# A nanobody against a bacterial putative metallo-hydrolase

An aspartate stood out at this site on a bacterial putative metallo-hydrolase. It sat in a loop, directly after another aspartate, with a hydrophobic patch of strand and a short helix nearby. All structures and outcomes here were computed rather than measured, with each effect judged by comparing predicted interfaces.

Target sequence: MLIAGFPAGAWGTNCYLVAPAAGEECVIIDPGHQAAQGVEETLKKHRLKPVAVVLTHGHIDHVASVVPVCGAHDVPAWIHPEDRYMMSDPEKALGRSIGMPLMGELTVGEPDDVKELADGALLKLAGLEFGVAHAPGHTKGSVTFRMPEAADVPQVLFSGDLLFAGSVGRTDLPGGDHAELLASLARVCLPLDDSTVVLSGHGPQTTIGRERASNPYLHGMDAPRRGM

Starting nanobody: QVQLVESGGGLVQPGGSLRLSCAASRSLSDFLGMGWYRQAPGKERESVASHFSGYPPNYADSVKGRFTISRDNAKNTVYLQMNSLKPEDTAVYYCTTIYEETLTRSWGQGTQVTVSS

Backbone model:
Amino acid sequence: MLIAGFPAGAWGTNCYLVAPAAGEECVIIDPGHQAAQGVEETLKKHRLKPVAVVLTHGHIDHVASVVPVCGAHDVPAWIHPEDRYMMSDPEKALGRSIGMPLMGELTVGEPDDVKELADGALLKLAGLEFGVAHAPGHTKGSVTFRMPEAADVPQVLFSGDLLFAGSVGRTDLPGGDHAELLASLARVCLPLDDSTVVLSGHGPQTTIGRERASNPYLHGMDAPRRGM
Amino acid sequence: QVQLVESGGGLVQPGGSLRLSCAASRSLSDFLGMGWYRQAPGKERESVASHFSGYPPNYADSVKGRFTISRDNAKNTVYLQMNSLKPEDTAVYYCTTIYEETLTRSWGQGTQVTVSS
Repeated sequence: MLIAGFPAGAWGTNCYLVAPAAGEECVIIDPGHQAAQGVEETLKKHRLKPVAVVLTHGHIDHVASVVPVCGAHDVPAWIHPEDRYMMSDPEKALGRSIGMPLMGELTVGEPDDVKELADGALLKLAGLEFGVAHAPGHTKGSVTFRMPEAADVPQVLFSGDLLFAGSVGRTDLPGGDHAELLASLARVCLPLDDSTVVLSGHGPQTTIGRERASNPYLHGMDAPRRGM
Repeated sequence: QVQLVESGGGLVQPGGSLRLSCAASRSLSDFLGMGWYRQAPGKERESVASHFSGYPPNYADSVKGRFTISRDNAKNTVYLQMNSLKPEDTAVYYCTTIYEETLTRSWGQGTQVTVSS
């Protein structure tokens, strides 16, 4: 399995491309602000053919390149229905006006084909399986994508802005709720095996085991181990 | 390729102690972390202990206070000290690592621990 990631744009938002191997079909995760060039470079480098874009949530730093990327490759974008409006109305999503100096060039709107994510769904894309979990708190429509362990590759969680190395997503923007975020962390992240690799929307990779041991936002949670 | 070799298993009476060792073919600094899993007959493999460099270890609730994970970086070896052993600790114990650069998991061959009178 191939996982390629790069930070993009003004917020260093991680964009990921996932494929069974080089030369195969791939899924693109969170092609955000100024990500389109990095996507094309990664597709060329590994000879990948995209079949879908999947979005962890609808904030502009994660979705700003969805229209040009989906258009260039004629692929759908997948987003949770609670966040879908954010692609067309990023100012409502942020609760403020977007100044041109902060955003640079911004493409607002939906790609031609939008599909909606559901909690508990199993997406089968590019020969890969993604377990979808609704994980509200950072936004109302935040989701995670979980790839189960296969062969020599451990389980992977694409956490978006739910869980970071040493931190968690902010909850002070419209639709944010800190208690809901903590409930999502307890339901979605803490039951996972310690060896689960976390690939988040910002910052370095981590593991559930590392965050269980040291993340201050996870302290005091009741987190049953494997074999519940 | 990472090679992991467990040793130190055996037969022990209830209340006894064993120390398991896992020798790695690479520096322990090359891993995101190391862990011990166990599998009893007819059961799923379960996590026992994990240690990520620079962070506190994690333990399964069933072994907290009885088992201790540690490491010797100079010997590329991870240990599991098992005290106050119970019959329900009977299992094959596996060492595992995740290689940081490639996110590749490796498993040892396992070592049998049997706790019986």

With each chain numbered sequentially, not by an antibody scheme, that aspartate was the target's Asp194. It hydrogen-bonded to the nanobody's Ser50, and its neighbour Asp193 to framework Tyr37. CDR2 covered the target's helix from Gly209 to Ser214, CDR1 touched its Thr207, and CDR3 reached from its Val197 to the loop carrying Glu149 and Asp152. Each step altered the template, meaning the best design up to that point.

## The CDR2 face and the strand patch

The first step combined P56L in CDR2 with L103H in CDR3, and predicted binding was much weaker. In the template, Pro56 rested against the target's Ala213 and Leu103 against its Val197. The variant could not be placed reliably, so its contacts were unknown. A polar histidine may have suited the valine poorly, or losing the proline may have loosened CDR2.

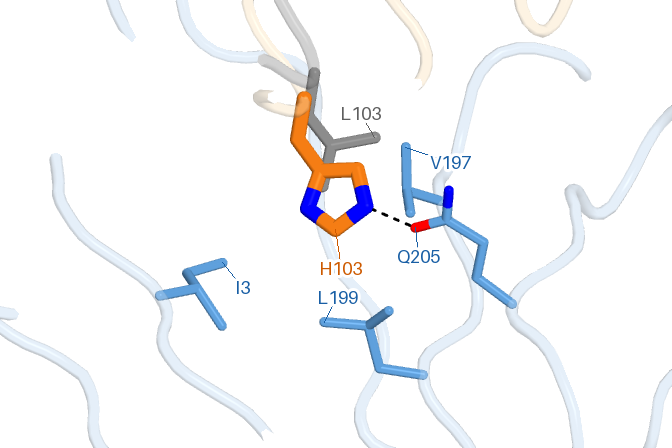
L103H beside target Ile3, Val197, Leu199 and Gln205, with the old side chain in gray, the new one in orange and the target's residues in blue. Here and below, any dashes link polar atoms that lie close in one sampled model; the text goes by what most predictions agree on, which may be fewer bonds.

Next came S50D in CDR2 with L103K, which ranked far worse than the template. No trustworthy binding geometry emerged. Aspartate in place of Ser50 would have set a negative charge against the target's Asp194, where a hydrogen bond had been, and lysine would have brought a charge to its nonpolar Val197. Either could have been responsible.

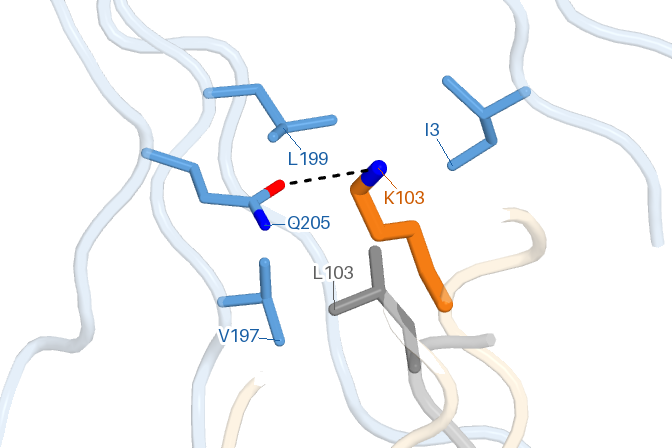
L103K with target Ile3, Val197, Leu199 and Gln205.

With P56G and N58S, both in CDR2, the modelled interaction became much weaker. The template's Asn58 had hydrogen-bonded to the backbone of target Gly209, near the proline's contact with Ala213. The variant's position was uncertain, but serine may have been too short for that bond and glycine too flexible to hold the loop. The starting design remained the template.

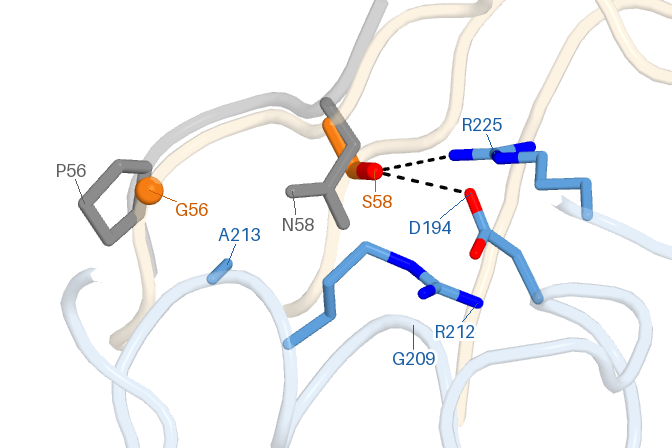
N58S and P56G with target Asp194, Gly209, Arg212, Ala213 and Arg225.

S53G and G54D, in the same loop, were predicted to be beneficial. Neither position made a persistent contact with the target before or after, although the nanobody's neighbouring Phe52 now also lay against target Asp194. Glycine permits backbone angles that other residues resist, so moving it along by one position may have let the turn settle differently. Both changes were carried forward.

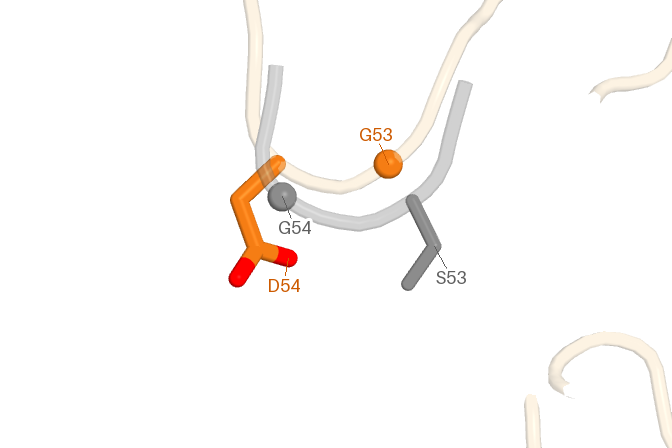
S53G and G54D, with no target residue near enough to be drawn.

## The acidic loops

The pairing of F52Y in CDR2 with T104S in CDR3 was expected to reduce affinity. Tyrosine met the same target residues as phenylalanine had, Asp194, Thr207, Gly209 and Arg210, and its hydroxyl gained no hydrogen bond to them. The nanobody's Thr104 had leaned on target Asp152, which serine only grazed. An unsatisfied hydroxyl or the thinner contact could have explained the loss, and the template was kept.

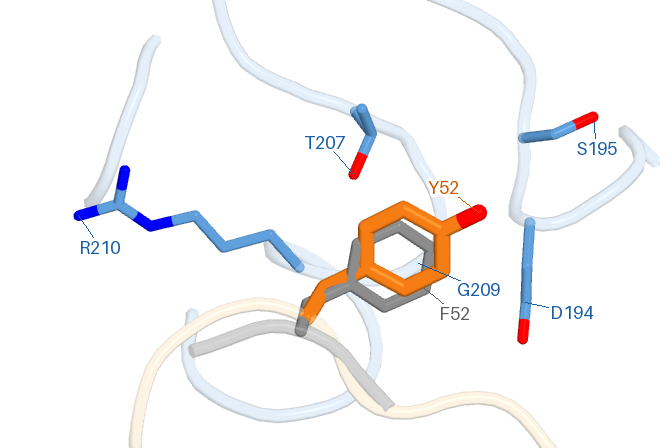
F52Y among target Asp194, Ser195, Thr207, Gly209 and Arg210.

E100Y and R105N, both in CDR3, made predicted binding far weaker. The template's Glu100 only brushed target Gln205, but Arg105 was heavily engaged. It formed salt bridges with the target's Glu149 and Asp193, a hydrogen bond to Ser195 and a main-chain hydrogen bond with Asp152. The variant had no dependable placement. Short, neutral asparagine could not have supplied those salt bridges, which made it the likelier cause.

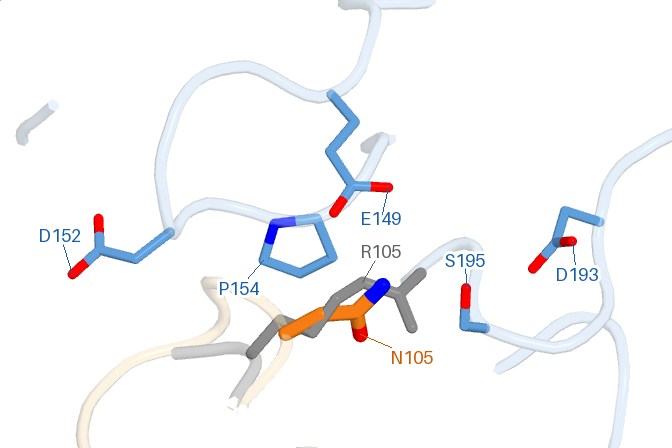
R105N, overlaid on the template's pose, with target Glu149, Asp152, Pro154, Asp193 and Ser195.

The next step joined G33F in CDR1 to T104S, and the design ranked far better. Where glycine had made no lasting contact, Phe33 lay against the target's Asp194 and Ser195. Its neighbours adjusted as well: the nanobody's Leu32 gained target Val197 and Thr206, while Phe52 exchanged target Thr207 for Ala213. Ser104 again hardly reached target Asp152. The new ring probably drove the gain by filling empty space over the loop, although it was never tested alone. Both changes entered the template.

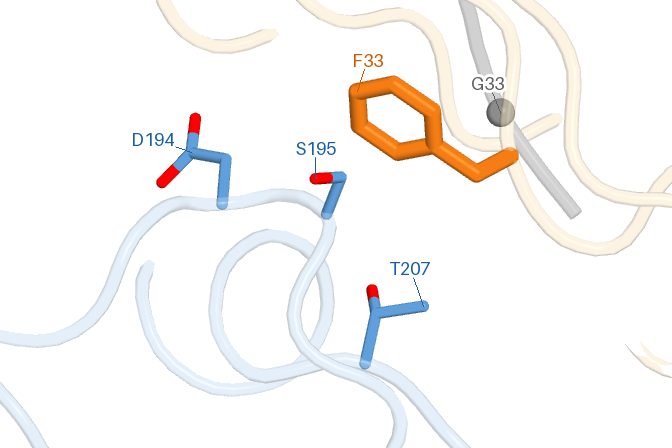
G33F with target Asp194, Ser195 and Thr207.

L32V in CDR1 with S104G weakened the modelled interaction. Leu32 had spanned the target's Val197, Gln205, Thr206 and Thr207, whereas the shorter valine kept only Thr207. Glycine, like serine, scarcely met target Asp152, and the nanobody's Arg105 lost its close packing against Glu149. The reduced reach in CDR1 was the simplest explanation, though a looser CDR3 may have contributed.

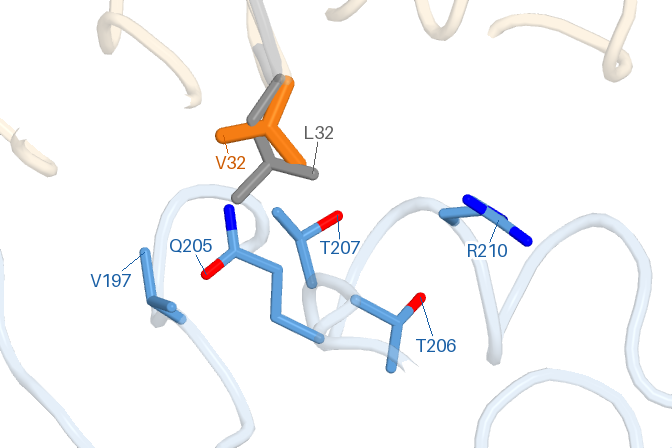
L32V with target Val197, Gln205, Thr206, Thr207 and Arg210.

E100Y and R105N were then tried on the template containing Phe33, and were predicted to be strongly deleterious. In this template the backbone of Glu100 hydrogen-bonded to target Gln205. Arg105 retained its bonds to the target's Glu149, Asp152 and Ser195 and touched Pro154, though it no longer bridged to Asp193. Once more the variant could not be positioned with confidence, suggesting that the added CDR1 packing could not substitute for these CDR3 interactions.

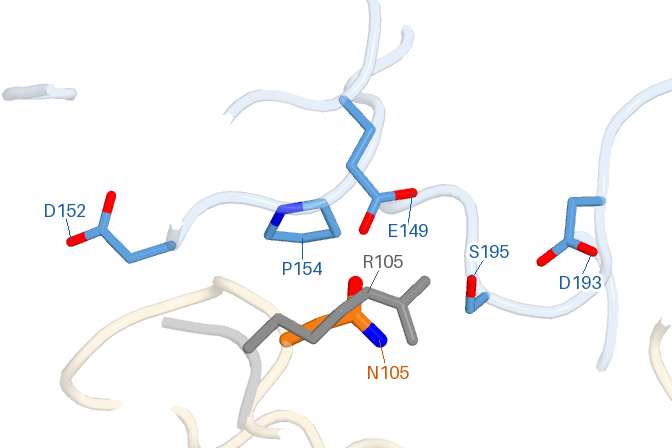
R105N, superimposed on the template's pose, beside target Glu149, Asp152, Pro154, Asp193 and Ser195.

## The strand patch, the adjoining loop and the helix

Y55W in CDR2 together with L103Y ranked far worse. Tryptophan kept the contacts that Tyr55 had made with the target's Arg210 and Ser214. Tyr103 preserved the leucine's contacts with target Val197 and Leu199, added Ile3 and Gln205, and hydrogen-bonded to the latter. These contacts did not explain the result, and a more extensive interface was evidently no guarantee of a better prediction.

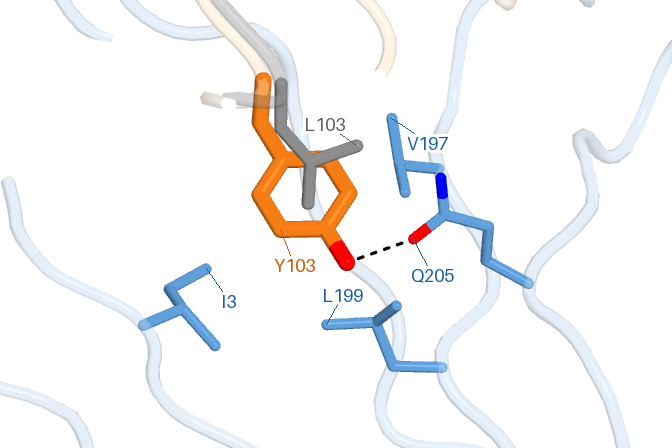
L103Y with target Ile3, Val197, Leu199 and Gln205.

For L32D with L103I, predicted binding was weaker. Asp32 made a hydrogen bond to target Gln205 but gave up all the leucine's packing. Ile103 stayed on the target's Val197 and Leu199 and also reached Pro154 and Gln205. Since isoleucine preserved the hydrophobic contact, the cost more plausibly came from placing a charge at the nanobody's position 32.

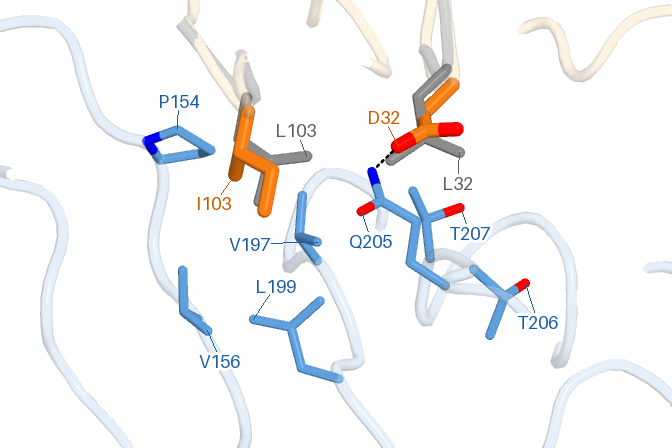
L103I and L32D with target Pro154, Val156, Val197, Leu199, Gln205, Thr206 and Thr207.

The CDR3 changes I98W and L103S were expected to reduce affinity sharply. The template's Ile98 had nestled against target Pro154, Ser195 and Val197, with Leu103 alongside on the strand patch. The prediction settled on no convincing arrangement for the variant. Tryptophan may have been too bulky for the isoleucine's place, while serine would have offered the patch little nonpolar surface.

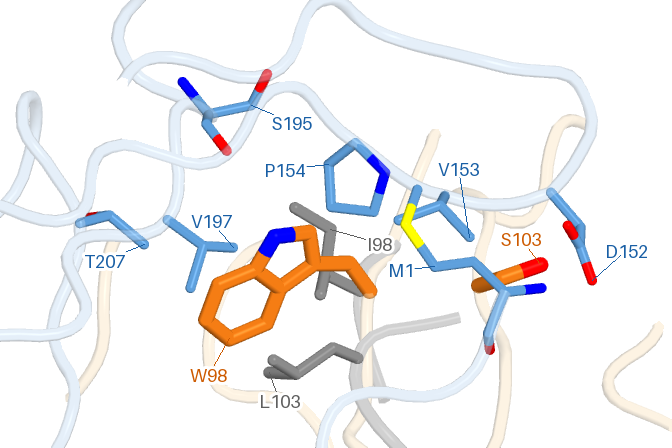
I98W and L103S, overlaid on the template's pose, with target residues including Asp152, Pro154, Ser195 and Val197.

When L32Y was combined with F52Q, the modelled interaction got far weaker. Tyr32 hydrogen-bonded to the backbone of target Gln205 and Thr206 and reached Arg210, but left Val197. Gln52 bonded to target Thr207 and stayed against Gly209 and Arg210, but lost Asp194 and Ala213. Elsewhere, the nanobody's Ser50 and Ile98 lost their packing against target Asp194 and Val197 respectively, and Glu100 lost its backbone bond to Gln205. The new hydrogen bonds apparently did not repay the poorer fit.

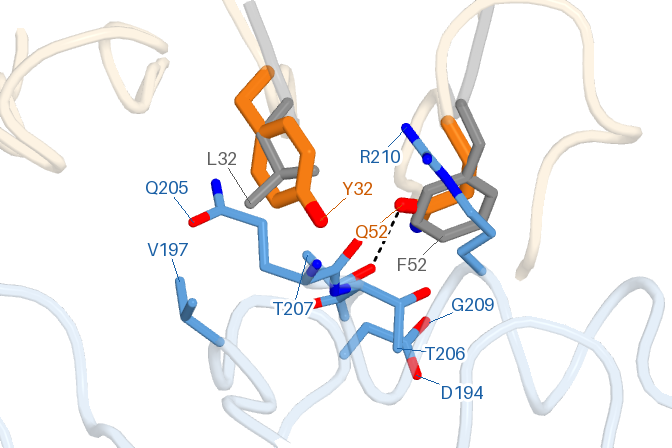
L32Y and F52Q with target Asp194, Val197, Gln205, Thr206, Thr207, Gly209 and Arg210.

P56F with L103R ranked far below the template. Pro56 by then only skimmed the target's Ala213 and Ser214, while Leu103 covered its Val197 and Leu199. The variant's placement was too uncertain to read contacts from. Arginine's charge probably suited the hydrophobic patch badly, though a bulky ring in place of proline could also have disturbed CDR2.

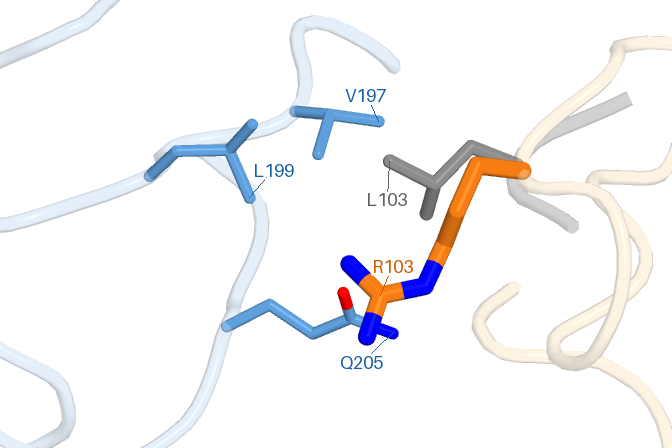
L103R, superimposed on the template's pose, with target Val197, Leu199 and Gln205.

## The whole interface

The best design overall carried G33F, S53G, G54D and T104S. It ranked far better than the starting nanobody, and its interface was predicted with confidence.

Final sequence: QVQLVESGGGLVQPGGSLRLSCAASRSLSDFLFMGWYRQAPGKERESVASHFGDYPPNYADSVKGRFTISRDNAKNTVYLQMNSLKPEDTAVYYCTTIYEETLSRSWGQGTQVTVSS

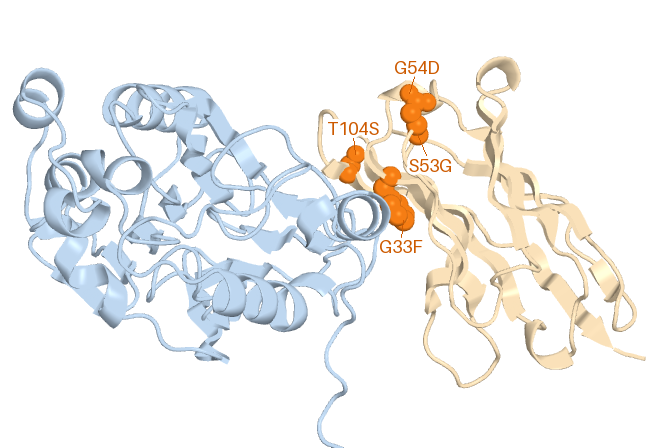
The final complex, with the target in pale blue, the nanobody in pale orange and the side chains that differ from the start as orange spheres.

Because changes always came in pairs, the preferences at single positions remained inferences. The predictions favored phenylalanines at nanobody positions 33 and 52, against the target's Asp194, and medium-sized aliphatic side chains at 32, 98 and 103, around its Val197. Polar residues of the nanobody completed the interface: Tyr37, Ser50 and Asn58 bonded to the target's aspartate loop, the backbone of Glu100 to its Gln205, and the long, positive Arg105 to its Glu149. The nanobody's Tyr55 lay on the target's helix, in a turn that fared best with Gly53, Asp54 and Pro56.

The predictions disfavored designs with a charged, polar or aromatic residue at nanobody position 103, an acid at 32 or 50, a shorter or aromatic side chain at 32, a more polar one at 52, tryptophan at 55 or 98, or a replacement for Pro56 or Arg105. Above all, they favored close nonpolar packing with the existing polar anchors kept, over new hydrogen bonds gained at the expense of that packing.